The starting design was a 118-residue nanobody modelled against an antibiotic biosynthesis monooxygenase from Streptomyces. All structures and binding outcomes described here are computer predictions rather than measurements. Residues are numbered sequentially along each chain, not by an antibody numbering scheme.

Target sequence: MGDMSNRPNAAERATPTALPEPPYYAAIFTSLRTDAASDTGPDDPDGYARTAERLSRLVRDIPGFLGEDFAHTPGGLAVSIAYFSDLAGIERWREHPDHLAAKRRGRARWYERYAIHIARVEQHHEFSRPV

Starting nanobody: QVQLVESGGGLVQPGGSLRLSCVDSRSISSDYNKNWYRQAPGKERELVAALFNDGYTAYADSVKGRFTISRDNAKNTVYLQMRDLKPEDTAVYYCNLRLLFSDDDGPWGQGTQVTVSS

Modelled complex:
């Protein structure tokens, strides 16, 4: 089943996050999920979806957070990008007790592999199709 | 040379309060995050409270609203105020100072035992 078959609600509409003028920082999390992380049945039996939703809400309260982007290819890679105004914001997120606990559970149950890259963004360009 | 000494643990009834202290023989630098961890028997050590060098604080969900981390730079001391203690809070508590952006936790002290039992 393709994800383009339904109308997205406004909160879940995939669109690039709006960001201020550089410089700022991107924490890039690229992952390949286990079957346990992919089984989100009616009750989310392994808790992956609930945990990801809670972390997404939590990160918004971290001083320095600017926004996030997420993309997932079913059966393939997932990429999550969290943008911060400075490295201190990334450290606050990296060292948050709940985030650390979720990363431990993730290494044990949800990820086959992942990589984290911290990048300083020097330039950005935006395009919006004219109406 | 790092020398961290935890104190203030003890036996307390459920619902009780304790204040843990951590004294660092070095002067406490504003560049260090101040953390409290705990380790229950048979469990991994977990971070329960963090005080960042800019004053931001973060807590594990299991202790949020009950525990408060603070510091007194004049005494080179970090505190963990624990209220409404529960049997699940029984553990050895450790403080640790982390340099900003370090992957290394550094050396650990002996910790201080907190036991919550009816």
């Amino acid at each position: 089943m393709g994800d383009m078959s339904n109308r997205p609600n406004a909160a879940e509409r995939a669109t690039p996050t709006a960001l201020p003028e550089p410089p700022y920082y991107a924490a890039i999390f690229t992952s390949l999920r286990t079957d346990a992380a992919s089984d989100t049945g009616p009750d989310d039996p392994d808790g992956y979806a609930r945990t990801a939703e809670r972390l997404s809400r939590l990160v918004r309260d971290i001083p320095g957070f600017l926004g996030e982007d997420f993309a997932h290819t079913p059966g393939g890679l997932a990429v999550s990008i969290a943008y911060f105004s400075d490295l201190a914001g990334i450290e606050r997120w990296r060292e948050h007790p709940d985030h650390l606990a979720a990363k431990r559970r993730g290494r044990a149950r949800w990820y086959e592999r992942y990589a984290i890259h911290i990048a300083r963004v020097e330039q950005h360009h935006e395009f919006s199709r004219p109406v | 040379q790092v020398q961290l000494v935890e104190s203030g643990g003890g036996l307390v009834q459920p619902g009780g309060s304790l204040r843990l202290s951590c004294v660092d023989s070095r002067s406490i630098s504003s560049d260090y995050n101040k953390n409290w961890y705990r380790q229950a028997p048979g469990k991994e050590r977990e971070l329960v409270a963090a005080l960042f060098n800019d004053g931001y604080t973060a807590y594990a969900d299991s202790v949020k609203g009950r525990f408060t981390i603070s510091r007194d730079n004049a005494k080179n001391t970090v505190y963990l105020q624990m209220r409404d203690l529960k049997p699940e809070d029984t553990a050895v508590y450790y403080c640790n100072l982390r340099l900003l952006f370090s992957d290394d936790d550094g050396p650990w002290g002996q910790g201080t035992q907190v036991t919550v039992s009816s």

The nanobody sat on a largely helical, highly charged stretch of the target. In its CDR2, F52 lay against target E91, R92 and E95, D54 formed a salt bridge with R92, Y56 rested on P63 and R92, and A58 met H96. In its CDR3, R98 paired with target E95, L100 leaned on E91, and D103 paired with R94. The framework also took part: E44 formed a salt bridge with target R104, L47 covered P97, and D61 made a backbone hydrogen bond to D98, despite their like charges.

Each candidate carried one or more swaps in the nanobody and was compared with the parent sequence, meaning the best design up to that point.

## Candidate 1: positions 56, 102 and 103

The first candidate was Y56->Q/S102->E/D103->E. In the parent sequence, Y56 rested on target P63 and R92, while in CDR3, S102 grazed target R94 and D103 formed a salt bridge with it.

Predicted binding was reduced, and the model could not place the candidate reliably. Extra negative charge near an arginine looks attractive, but a salt bridge also depends on reach, and glutamate is longer than aspartate. Losing the tyrosine ring may have mattered too. With the swaps made together, no single one could be blamed.

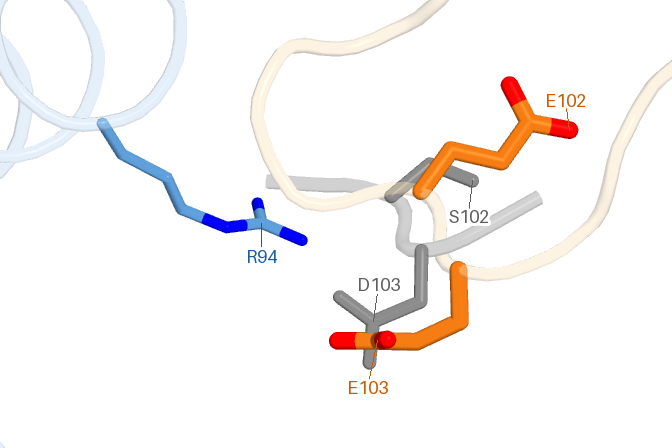
D103->E and S102->E near target R94, laid onto the parent's pose, with old side chains gray, new ones orange and target residues blue. Here and below, any dashes link polar atoms that lie close in one sampled model; a bond that most other predictions lack is treated as absent in the text.

## Candidate 2: position 98

R98->L removed a positive charge from CDR3. The arginine had been in a mixed environment, paired with target E95 but close to the similarly charged R94.

The swap was predicted to be severely damaging, and no dependable pose emerged. Leucine would relieve the repulsion from R94, but it cannot form a salt bridge. The pairing with E95 was probably worth much more than the repulsion cost.

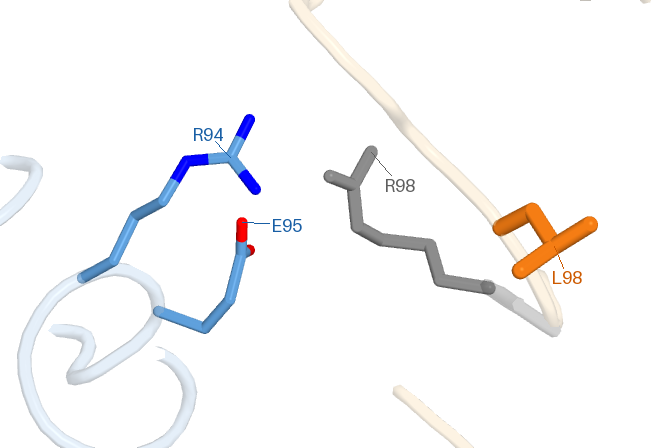
R98->L laid onto the parent's pose, beside target R94 and E95.

## Candidate 3: positions 33, 98 and 101

N33->D/R98->S/F101->K changed CDR1 and CDR3 together. N33 had only brushed target E91, R98 had paired with E95, and F101 had made slight contact with L87, E91 and R94.

This candidate scored far below the parent sequence, with no convincing placement on the target. Removing the charge at 98 was again a plausible cause. However, the swaps would also put an acid near target E91 and a lysine near R94, and either could have been repelled.

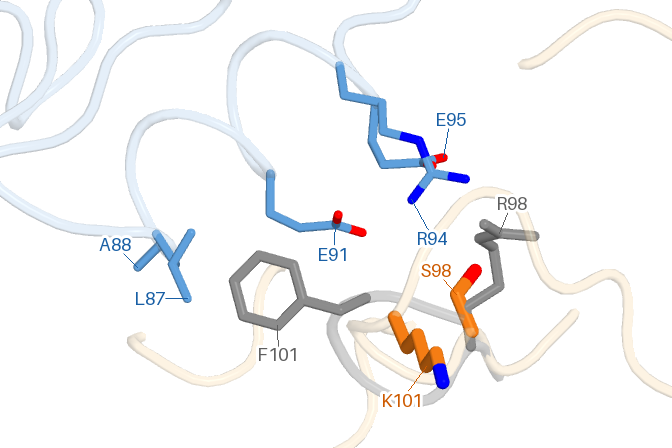
F101->K and R98->S laid onto the parent's pose, with target L87, A88, E91, R94 and E95.

## Candidate 4: positions 52, 98 and 100

F52->L/R98->K/L100->V kept each position's general character while making the side chains smaller. F52 had covered target E91, R92 and E95, R98 had paired with E95, and the nanobody's L100 had leaned on E91.

Predicted binding was improved, and all three swaps entered the parent sequence. K98 kept the salt bridge to target E95 and also lay against that residue, though it remained near R94. L52 held on to E91 and R92 but lost E95, and V100 only skimmed E91. Elsewhere, the nanobody's F101 gained a backbone hydrogen bond to E91, and its D61 gained packing and a salt bridge with target R54. The nanobody may have settled slightly differently, but this candidate alone could not show which swap helped.

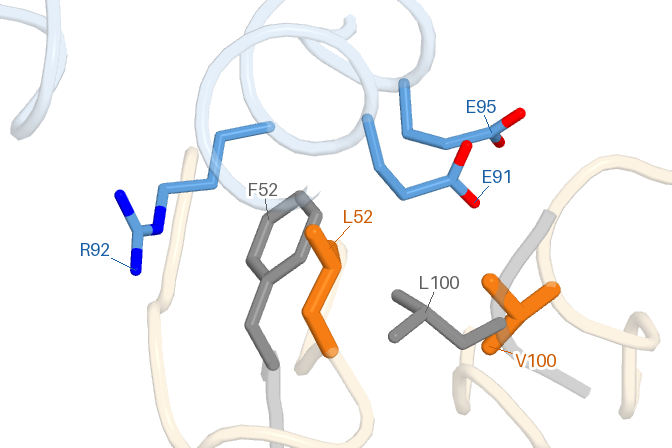
F52->L and L100->V, shown with target E91, R92 and E95.

## Candidate 5: position 100

V100->L restored the original CDR3 leucine, replacing a valine that had scarcely reached target E91.

The reversal was computed to be strongly unfavorable, so valine stayed. Leucine made the same marginal contact with E91, so the contacts did not explain the drop. One possibility is that a more compact residue lets the loop take a better shape. The comparison did establish that valine was preferred to leucine in this setting.

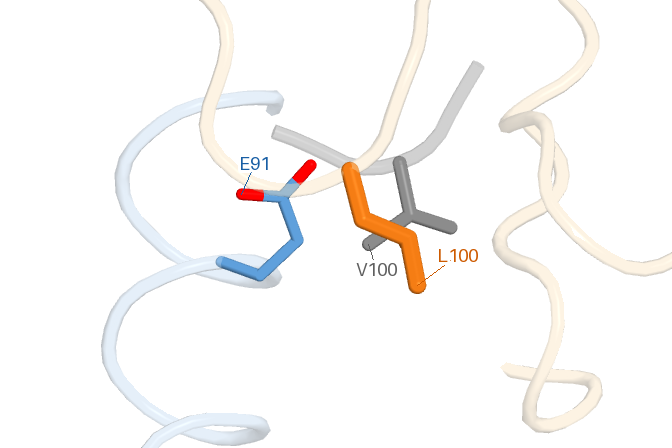
V100->L next to target E91.

## Candidate 6: position 52

L52->F returned the original aromatic ring to CDR2, where leucine had been touching target E91 and R92.

This swap was predicted to be advantageous and was carried forward. F52 again reached E95 as well as E91 and R92, and the nanobody's A58 gained contact with target P97. Glutamate and arginine have nonpolar stems beneath their charged tips, and a broad ring probably covers these better than leucine can. The result also suggested that candidate 4 had advanced in spite of its swap at 52, which shows the value of undoing grouped swaps individually.

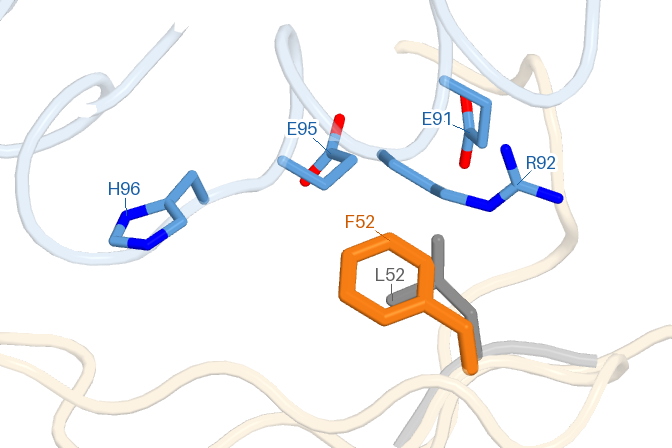
L52->F among target E91, R92, E95 and H96.

## Candidate 7: position 52

F52->R put a long, positive side chain in place of the ring that spanned target E91, R92 and E95.

Predicted binding was sharply reduced, and the pose became uncertain. Two nearby glutamates might seem to invite an arginine, but target R92 was part of the same patch. Together with the preference for phenylalanine over leucine, this suggested that the position needed broad nonpolar coverage more than a charge partner.

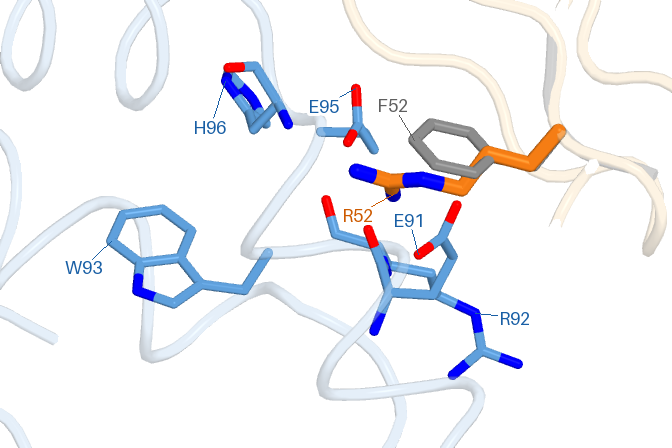
F52->R laid onto the parent's pose, with target E91, R92, W93, E95 and H96.

## Candidate 8: position 101

F101->V shortened a CDR3 side chain that by now rested on target L87 and E91. The residue also made a backbone hydrogen bond to E91.

The candidate scored far below the parent sequence and could not be positioned with confidence. Valine is hydrophobic, but it may have been too short to fill the space against the target helix. Its branching close to the backbone could also have disturbed the loop.

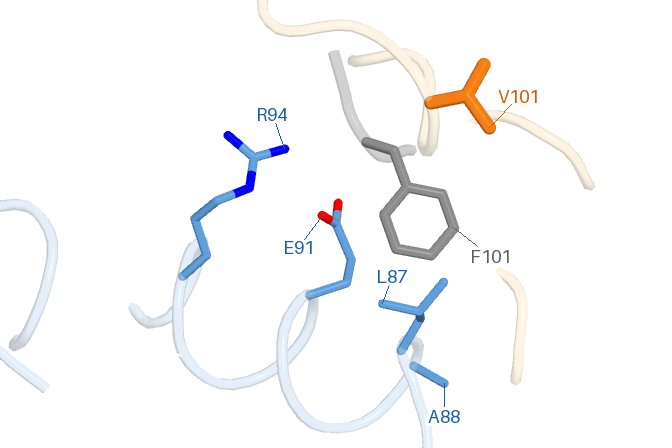
F101->V laid onto the parent's pose, facing target L87, A88, E91 and R94.

## Candidate 9: position 101

F101->M replaced the same ring, which lay on target L87 and E91, with a long, flexible, nonpolar chain.

The swap was predicted to be tolerated, with binding essentially unchanged, and the parent sequence kept phenylalanine. M101 preserved both the packing and the backbone hydrogen bond with E91. It lost contact with L87, while neighboring V100 settled more closely on E91. Compared with valine, methionine suggested that sufficient nonpolar reach mattered more here than aromaticity.

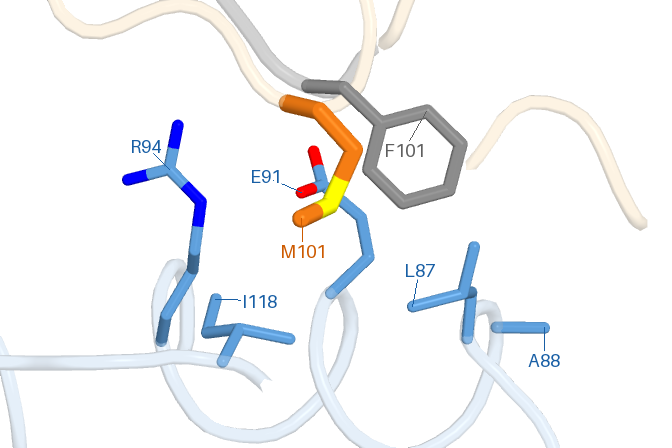
F101->M with target L87, A88, E91, R94 and I118.

## Candidate 10: position 33

N33->Y enlarged a CDR1 residue that, in the current parent sequence, formed a hydrogen bond with target E91.

This was computed to be highly unfavorable, and the model found no trustworthy pose. Tyrosine can donate a hydrogen bond, but its hydroxyl sits much farther from the backbone than asparagine's amide. It would probably overshoot E91 or crowd the other nanobody residues gathered there.

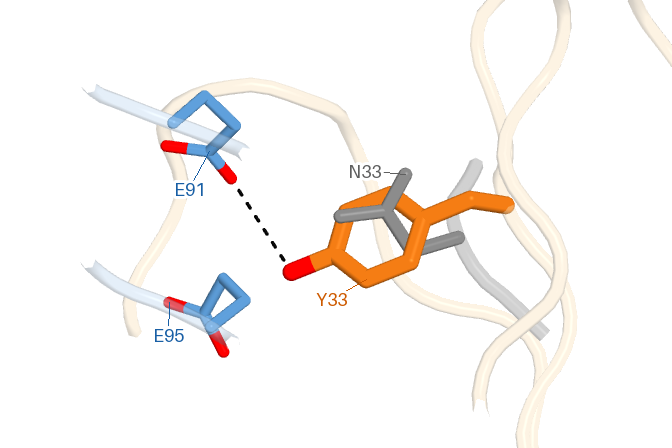
N33->Y near target E91 and E95.

## Candidate 11: positions 56, 58 and 98

Y56->A/A58->L/K98->R moved bulk within CDR2 and restored the CDR3 arginine. Y56 had rested on target P63 and R92, A58 on H96 and P97, and K98 had lain against E95 while forming a salt bridge with it.

Predicted binding fell steeply, leaving no reliable pose. Alanine would give up the tyrosine's broad contact, and leucine might not fit where alanine had sufficed. Arginine had supported a pose in the starting design, so this result could not settle whether lysine was better at 98.

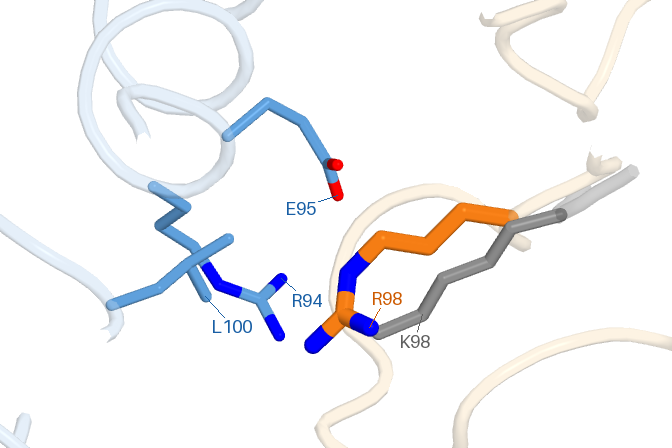
K98->R with target R94, E95 and L100.

## Candidate 12: positions 52, 59 and 103

The next candidate was F52->R/Y59->D/D103->W. F52 had covered target E91, R92 and E95, Y59 in CDR2 had lightly touched H96, P97 and D98, and D103 had paired with R94.

The combination was predicted to be very damaging, and its placement was unresolved. F52->R had already caused a large drop alone, so little could be learned about the other swaps. In principle, D59 could repel target D98, and W103 would forfeit the salt bridge to R94.

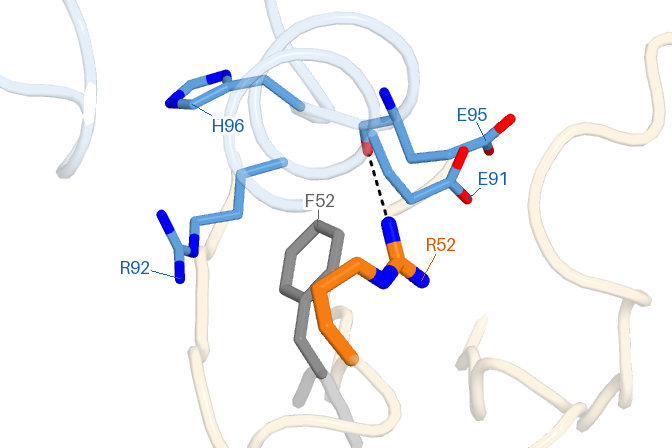
F52->R beside target E91, R92, E95 and H96.

## Candidate 13: position 33

N33->A trimmed away the CDR1 amide that hydrogen bonded to target E91.

The candidate scored far below the parent sequence, again without a credible pose. Crowding could hardly explain a loss with so small a residue. Since both alanine and tyrosine fared badly, the likeliest shared cause was the loss of a hydrogen bond donor at just the right distance from E91.

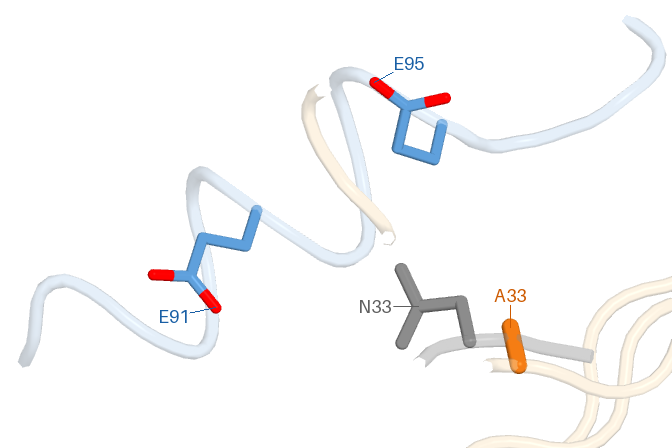
N33->A shown with target E91 and E95.

## Candidate 14: position 102

S102->N exchanged one polar CDR3 residue for a somewhat larger one. In the parent sequence, S102 made a backbone hydrogen bond with target R94.

The swap was computed to be unfavorable. N102 only grazed R94, and the hydrogen bond was gone. The nanobody's A58 also lost contact with target P97, although V100 gained packing on E91. A side chain can affect a backbone interaction indirectly, and asparagine may have nudged the loop out of position.

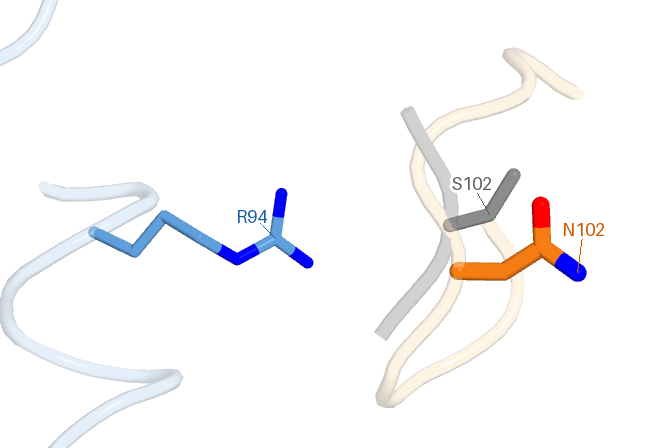
S102->N next to target R94.

## Candidate 15: position 100

V100->P introduced a rigid ring into CDR3, where valine had made only glancing contact with target E91.

Predicted binding was improved, and proline joined the parent sequence. P100 sat against E91, and its neighbor F101 extended its contacts to target I90, R94 and I118. The nanobody's A58 lost contact with P97, and K98 no longer lay against E95, though their salt bridge remained. Proline restricts the backbone, so it may have held the loop in a shape that seated F101 more deeply. That would fit the progression from leucine to valine to proline, toward more compact and constrained residues.

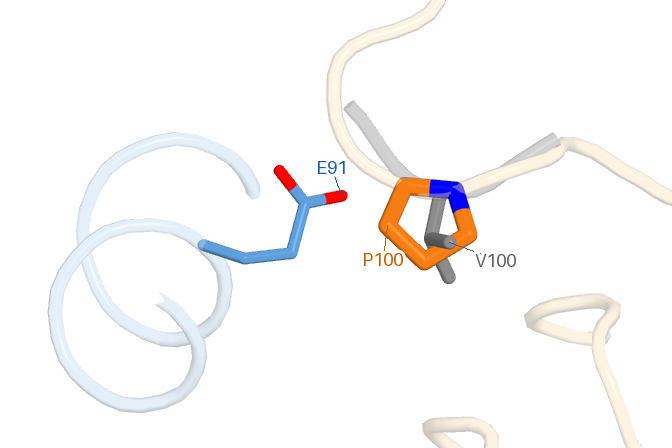
V100->P beside target E91.

## Candidate 16: positions 33, 54 and 56

N33->F/D54->S/Y56->N altered CDR1 and CDR2. N33 had hydrogen bonded to target E91, D54 had formed a salt bridge with R92, and Y56 had rested on P63 and R92.

Predicted binding was greatly reduced, and no pose could be trusted. Phenylalanine cannot supply the hydrogen bond at 33, which fit the earlier losses there. The other swaps would remove a charge partner and an aromatic cover from target R92, but their individual costs remained unknown.

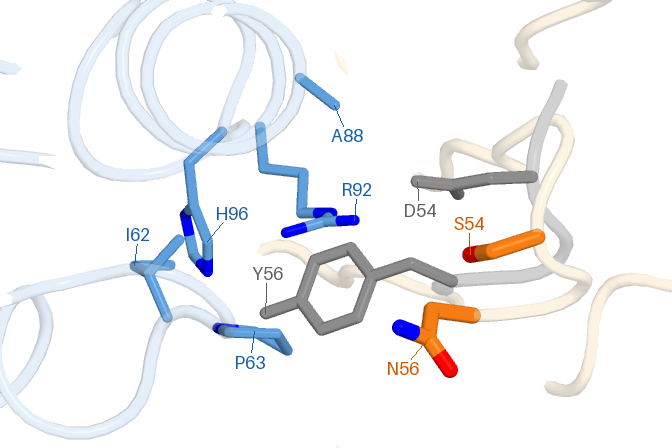
Y56->N and D54->S laid onto the parent's pose, with target I62, P63, A88, R92 and H96.

## The resulting design and its lessons

Candidate 15 was the best design overall. It scored far above the start and had a confidently modelled interface, yet differed only by R98->K/L100->P.

Final nanobody: QVQLVESGGGLVQPGGSLRLSCVDSRSISSDYNKNWYRQAPGKERELVAALFNDGYTAYADSVKGRFTISRDNAKNTVYLQMRDLKPEDTAVYYCNLKLPFSDDDGPWGQGTQVTVSS

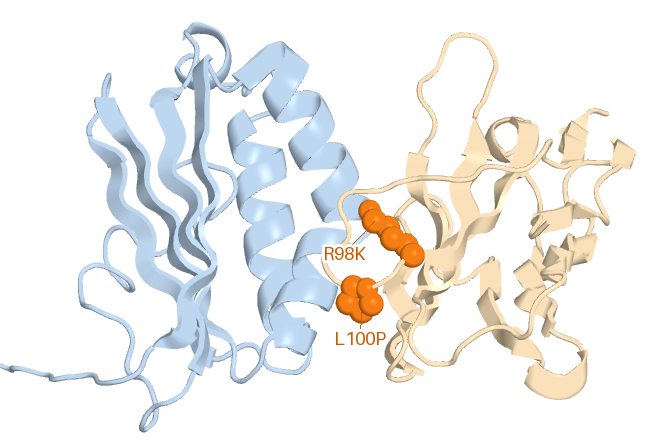
The whole final complex, with the target pale blue, the nanobody pale orange and the side chains that differ from the start as orange spheres.

The predictions favored a binder gathered around the target helix bearing E91, R92, R94 and E95. On the nanobody, that meant asparagine at 33 to hydrogen bond with E91, phenylalanine at 52 to cover E91, R92 and E95, and a positive residue at 98 to pair with E95. Lysine filled that last role, although it was never compared with arginine in isolation. Position 100 did best with a compact, constrained residue, especially proline. Position 101 favored a large nonpolar side chain, with phenylalanine finally reaching target L87, I90 and I118 and methionine tolerated before the proline was added. Serine was preferred to asparagine at 102.

Around this core, the nanobody's D54 and Y56 engaged target R92, A58 met H96, and framework E44 and D61 paired with R104 and R54. These contacts were present in the best design but were never tested singly.

The predictions argued against arginine at 52, leucine at 98 or 100, valine at 101, and either shrinking or enlarging the asparagine at 33. Although this target surface is rich in charges, no candidate that added a new charge came out ahead. The predicted gains came from keeping the key polar partners and refining the nonpolar fit around them.